Scientist: The target is an HTH HARE-type domain-containing protein from Lentisphaerota, possibly just one domain of it: MKESEIRKIIFQTMETHLELQLRAIRQMIGTEELPPPVRIKRGLRKDSLVDLSVKILEDAGEPLHLNQISKTLMEKYGRVADRDSLASSLGKKAKDGELLVMKGGGVFDLKRKAVRK

The starting binder is a nanobody, numbered sequentially along its chain: QVQLVESGGGSVQAGGSLRLSCAASGSISSFDVLAWFRQAPGKGREGVAVIYGDTATTDAVKGRFTISQDNAKNTLYLQMNSLKPEDTAMYYCAATRLRRGYPVNLWGGEADYWGQGTQVTVSS

Structure prediction before any mutation:
Amino acid sequence: MKESEIRKIIFQTMETHLELQLRAIRQMIGTEELPPPVRIKRGLRKDSLVDLSVKILEDAGEPLHLNQISKTLMEKYGRVADRDSLASSLGKKAKDGELLVMKGGGVFDLKRKAVRK
Amino acid sequence: QVQLVESGGGSVQAGGSLRLSCAASGSISSFDVLAWFRQAPGKGREGVAVIYGDTATTDAVKGRFTISQDNAKNTLYLQMNSLKPEDTAMYYCAATRLRRGYPVNLWGGEADYWGQGTQVTVSS
């Protein structure tokens, strides 16, 4: 990493800390109860987007387009993700062939397991 | 560096309507997610309405609140109809740019940029 890039990261970090301090001061004097402008949580929950998408397909009982899965993730579970990332994650799971199948055109369905013997 | 400023709050009787506005200093179209949140006294902040390609609202306001944006005016709106006393809260607009592998938890109050809030008070 170049020295100029390191300096930029340091100053950006300092800017974030100063803004958080300013918001904290405003909260102490009773003028603001807003969260900091920095994203507070970034990680995935224990229930992954794929897991929630499987639940959505189970509840629907029919194939759903990615747009509908994304909308239901947002409405029911409050989860929003980059659409390409969601498509990639579901697509990878469909290639596994364990839980999901891709029907084409961005449509996903649950994989039916065959009964053996 | 993006500033969001809410307006349009106030006092109204139950059954009334208000339209909230959120003016942005940067281009509102550069964000992937635009949302309204609210925080009632003694409660945590909760999502109310969101735009991410399509729109959605929580069940509590479904059919009563409508989120919209006007890119030409660089403004996010929340149309609030059939207001109830339980809608009394500080309302915040928020904006986020999504990153690959980093989903946003709206119910957890996650956003990149926040406004200062505008108070909505609904009396019975």

Where does it sit?

Colleague: Mainly on the target's loop from G78 to D82 and the helical residues flanking it. No binder here has been made or assayed; all structures and binding effects are computed.

Scientist: How would you classify P103->D, in CDR3: enhancing, neutral or detrimental?

Colleague: Enhancing, by prediction. Proline packs against target L49. In a shifted pose, aspartate keeps that contact, adds target A81, forms a salt bridge with R79 and makes a backbone hydrogen bond to R42. Binder E110 also reaches target I40. An acid plausibly suits these basic surroundings, and this design becomes the incumbent.

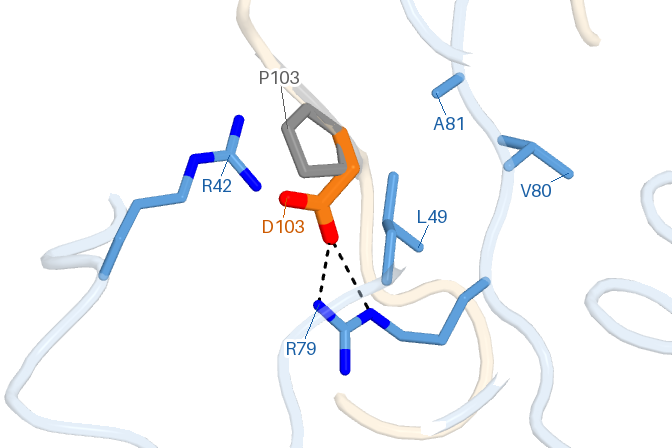
P103->D near target R42, L49, R79 and A81, with the old binder overlaid on the new pose, the old side chain gray, the new one orange and target residues blue. Only one of the repeated predictions is pictured each time, with dashes for its possible hydrogen bonds; some don't hold up in repeat predictions, and the text doesn't count them.

Scientist: Is it true that Y102->W, next door, leaves binding unaffected?

Colleague: Yes, predicted binding is essentially unchanged. Tyrosine grazes target R42 and A81, while tryptophan grazes A81 and D82. The pose moves and binder E110 leaves target I40. Neither ring seems to contribute much, and Y102 stays.

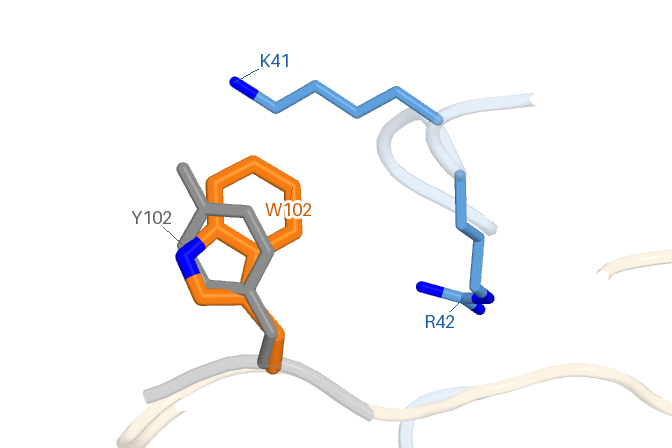
Y102->W near target K41 and R42, with the old binder overlaid on the new pose.

Scientist: Would Y52->E, in CDR2, bind less well than the incumbent?

Colleague: Yes, less well in the model. Tyrosine packs on target V80 and hydrogen-bonds to the A81 backbone. Glutamate keeps V80 but trades that bond for a salt bridge with R83. As the binder shifts, its T55 gains a backbone hydrogen bond to target K71, but its D54 loses a salt bridge there and its W107 leaves target Y77. The gains apparently cannot cover the losses.

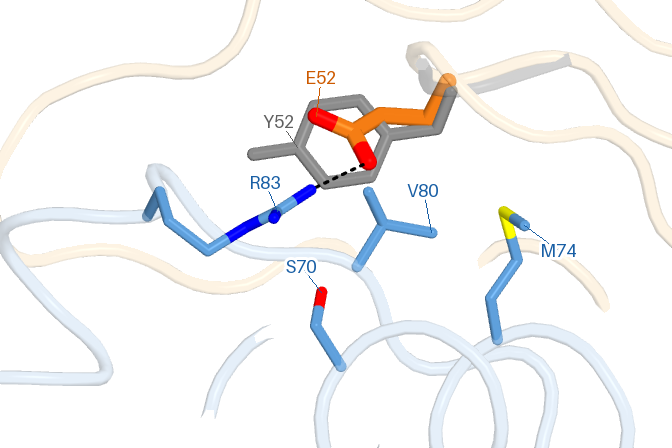
Y52->E near target M74, V80 and R83, with the old binder overlaid on the new pose.

Scientist: Which way does E110->M, in CDR3, move affinity?

Colleague: Downward, the prediction says. Glutamate rests against target I40 and pairs with target R45. Methionine finds no lasting contact in the altered pose, probably because it has no charge to offer the arginine.

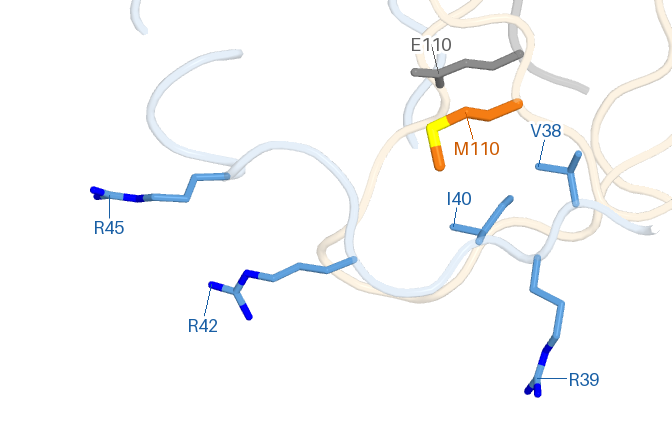
E110->M with target I40, R42 and R45.

Scientist: Is D54->G, in CDR2, enhancing, neutral or detrimental?

Colleague: Neutral, as computed. The salt bridge with target K71 disappears, and glycine only brushes M74. The pose changes too, bringing binder R99 near the like-charged target R39. The bridge looks dispensable, but with nothing gained overall, D54 remains.

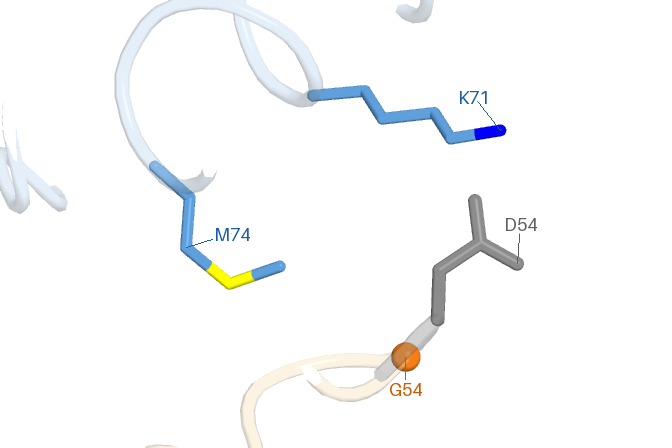
D54->G with target K71 and M74.

Scientist: Does E110->G leave binding as it is?

Colleague: No, binding is expected to drop. Again the pose moves and the contacts with target I40 and R45 vanish. Long and tiny neutral replacements fare alike, suggesting that the charge matters in this incumbent.

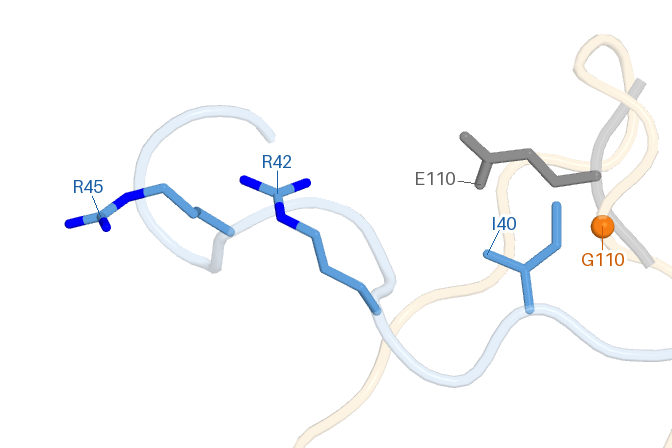
E110->G with target I40, R42 and R45.

Scientist: Would G101->I, in CDR3, bind less well?

Colleague: Yes, it is predicted to. Glycine makes a backbone hydrogen bond to target S85, which isoleucine hardly reaches. In the new pose, binder L98 loses target V80 and binder E110 loses target I40. A branched side chain may restrict a loop shape that glycine allows.

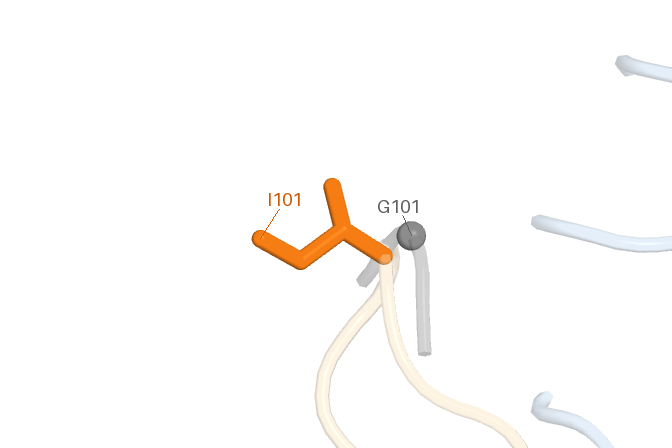
G101->I, with the old binder overlaid on the new pose and no target residue close enough to draw.

Scientist: In which direction does N105->H, also in CDR3, shift affinity?

Colleague: Downward; modelled affinity falls. Asparagine lies against target R79, and histidine does the same while adding a hydrogen bond. However, the binder moves and its E110 comes off target I40. The ring may fit awkwardly, though the contacts leave the cause unclear.

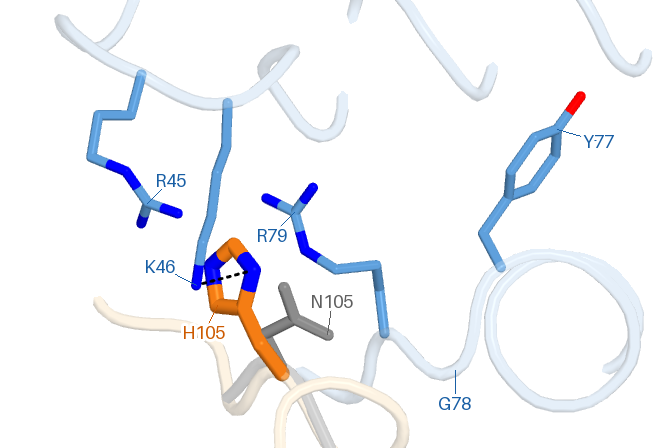
N105->H with target Y77, G78 and R79.

Scientist: How would you classify V104->Y, the neighboring position?

Colleague: Enhancing, according to the model. Both residues form a backbone-to-backbone hydrogen bond with target V80. The pose shifts and binder E110 loses target I40, so that packing is evidently not essential. The contacts do not explain the gain. Y104 joins D103 in the new incumbent.

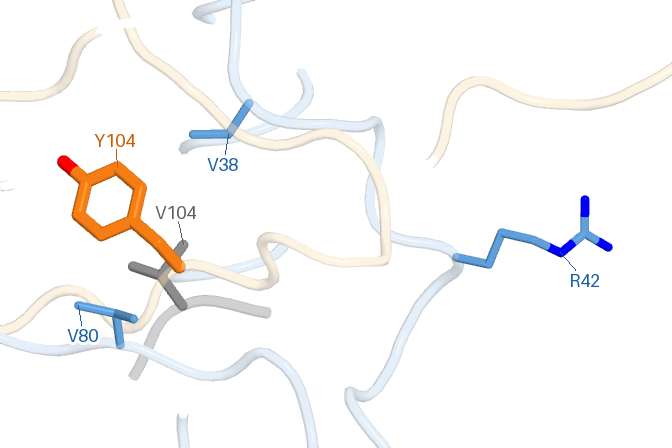
V104->Y with target V38, R42 and V80.

Scientist: Is binding unaffected by Y104->R?

Colleague: No, computed binding drops. The backbone bond to target V80 survives, and the changed pose even adds packing of binder V33 on target V80 and binder D103 on target A81. Another positive charge may be unwelcome near this arginine-rich target, but that is conjecture.

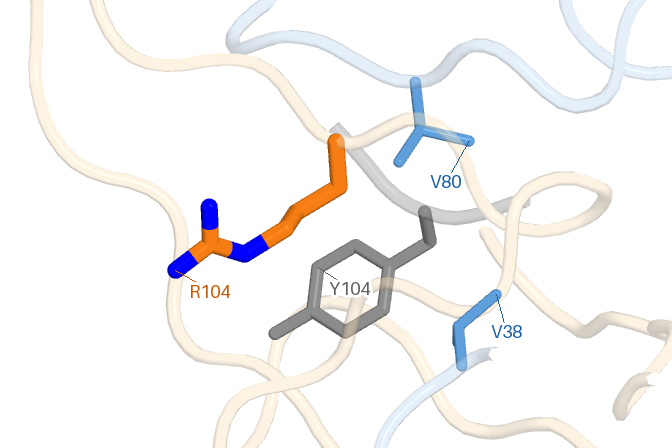
Y104->R with target V38 and V80.

Scientist: Would V33->I, in CDR1, bind less well than the incumbent?

Colleague: Yes, predicted binding is weaker. Valine just skims target V80, whereas isoleucine packs against it. That alone cannot account for a loss; perhaps the extra carbon crowds a spot that binder Y52 and L106 also touch.

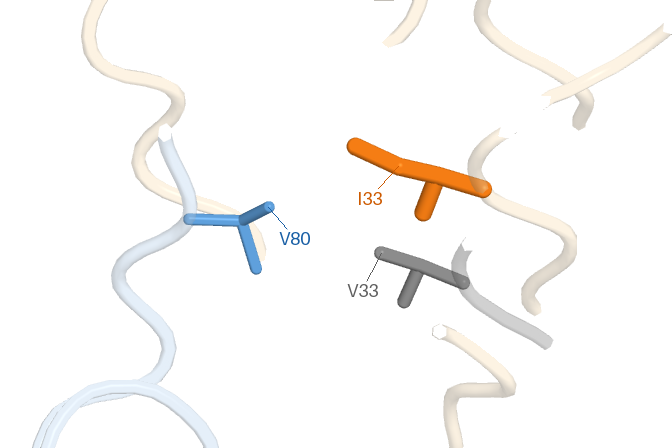
V33->I with target V80.

Scientist: Which way does L106->V, in CDR3, take affinity?

Colleague: Upward; predicted affinity rises. Valine gives up leucine's packing on target G78 but keeps the backbone-to-backbone hydrogen bond to it, along with the packing on V80. Binder V33 now settles against target V80 too. The shorter side chain may allow a snugger fit, and the incumbent now carries P103->D/V104->Y/L106->V.

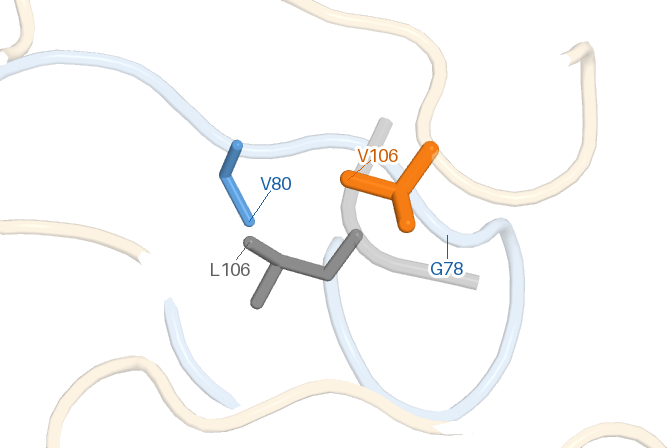
L106->V with target G78 and V80.

Scientist: Is Y104->S enhancing, neutral or detrimental?

Colleague: Detrimental, by prediction. The backbone bond to target V80 persists, but the pose changes, with binder L98 leaving target D82 and binder V106 leaving target V80. Since tyrosine outperforms valine, arginine and serine, a large, uncharged ring may help position the loop.

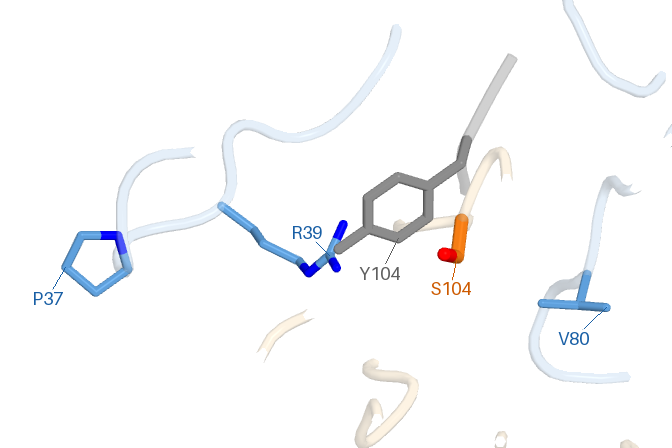
Y104->S with target P37, R39 and V80.

Scientist: Is it true that N105->D makes no difference to binding?

Colleague: Yes, essentially none is expected. Aspartate lies against target R79 as asparagine does, without a new salt bridge. Given the histidine result, compact shape may count for more than charge here. N105 is retained.

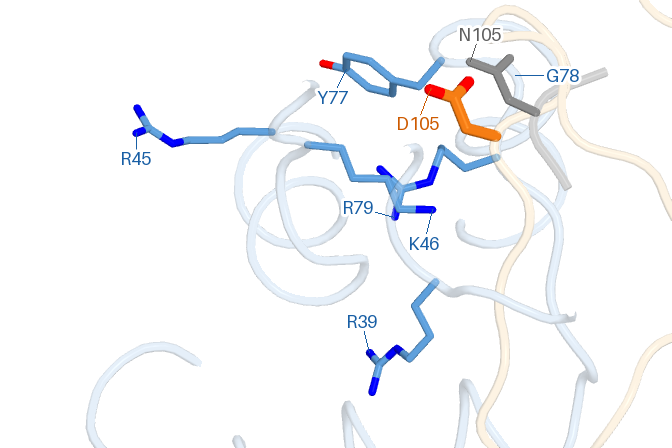
N105->D with target R45, K46 and R79.

Scientist: Would D103->W bind less well?

Colleague: Yes, less well as modelled. Tryptophan keeps target L49 and A81, packs on R45, S48 and R79, and hydrogen-bonds to the target's R45 backbone. The pose shifts, and binder N105 gains a hydrogen bond to target R79. But the salt bridge with R79 is gone. Aspartate beats both proline and tryptophan, which points to that charge pair.

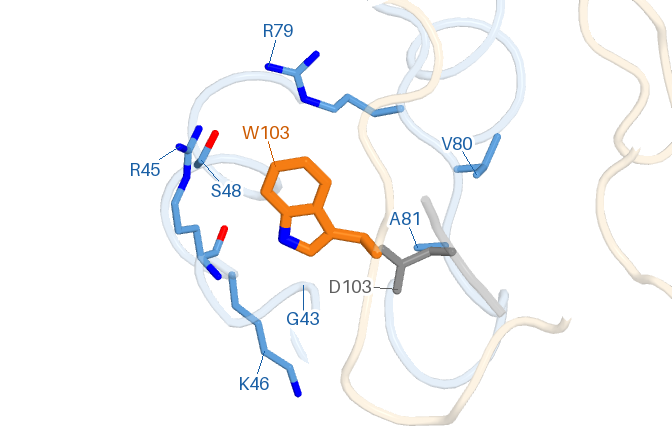
D103->W with target R45, S48, R79 and A81.

Scientist: In which direction does D54->S move affinity?

Colleague: Neither; predicted affinity holds steady. In this incumbent, aspartate simply rests against target K71, and serine lightly touches K71, M74 and E75. As with glycine, the acid seems optional. The incumbent stands.

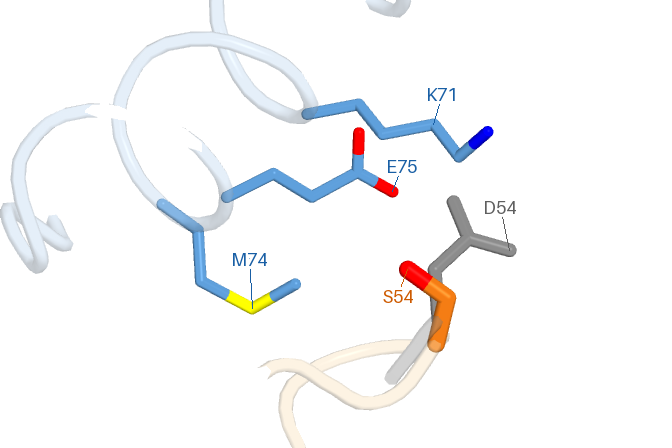
D54->S with target K71, M74 and E75.

Scientist: How would you classify R100->S, in CDR3?

Colleague: Neutral, in the computation. Arginine only grazes target S85, and serine grazes D82 and S85 in a shifted pose. The position appears peripheral, and R100 stays.

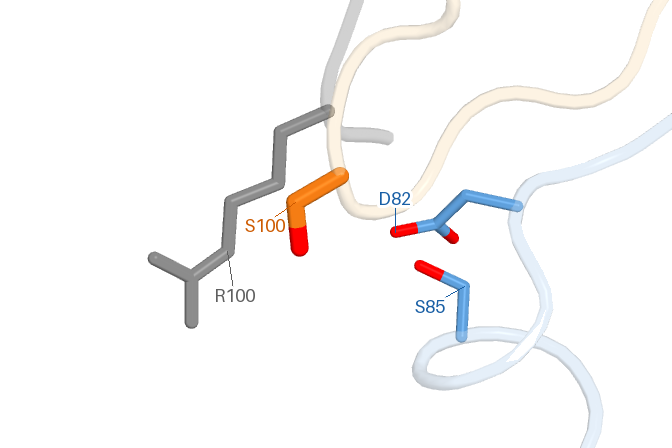
R100->S with target D82 and S85.

Scientist: Which design is best overall?

Colleague: The one carrying P103->D/V104->Y/L106->V. It is predicted to bind far better than the start, with moderate confidence in the modelled interface: QVQLVESGGGSVQAGGSLRLSCAASGSISSFDVLAWFRQAPGKGREGVAVIYGDTATTDAVKGRFTISQDNAKNTLYLQMNSLKPEDTAMYYCAATRLRRGYDYNVWGGEADYWGQGTQVTVSS

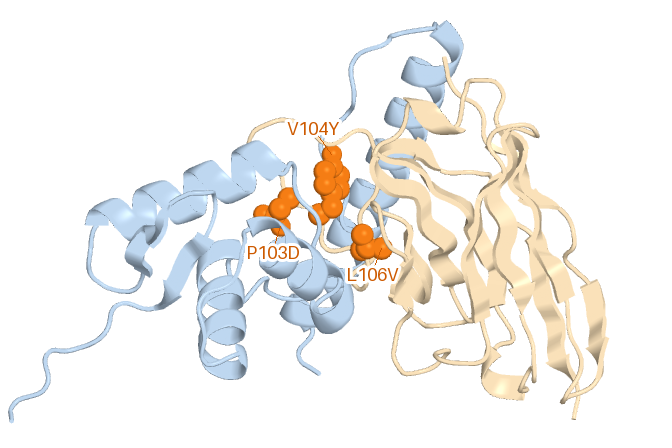
The whole final complex, with the target pale blue, the binder pale orange and side chains that differ from the start as orange spheres.

Scientist: What does this target want from a binder?

Colleague: The predictions favor a CDR3 that holds the target's loop through backbone hydrogen bonds, from binder position 104 to target V80 and from 106 to target G78. They favor tyrosine at 104, a compact valine at 106, and aspartate at 103 to pair with target R79.

Around that core, they favor keeping binder Y52 against target V80 and the A81 backbone, glycine at 101 by target S85, valine at 33, and asparagine or aspartate at 105. Binder V50 and A56 cover target M74, L98 meets target A81 and D82, and W107 meets target Y77 and G78, though no edit probes those four directly. Binder positions 54, 100 and 102 tolerate the replacements tried.

The predictions discourage added bulk at binder positions 33, 101, 103 and 105, arginine or serine at 104, and glutamate at 52. Removing the charge of binder E110 also looks costly where it pairs with target R45, although that pair is absent from the final interface. Extra contacts alone are a poor guide to predicted binding here.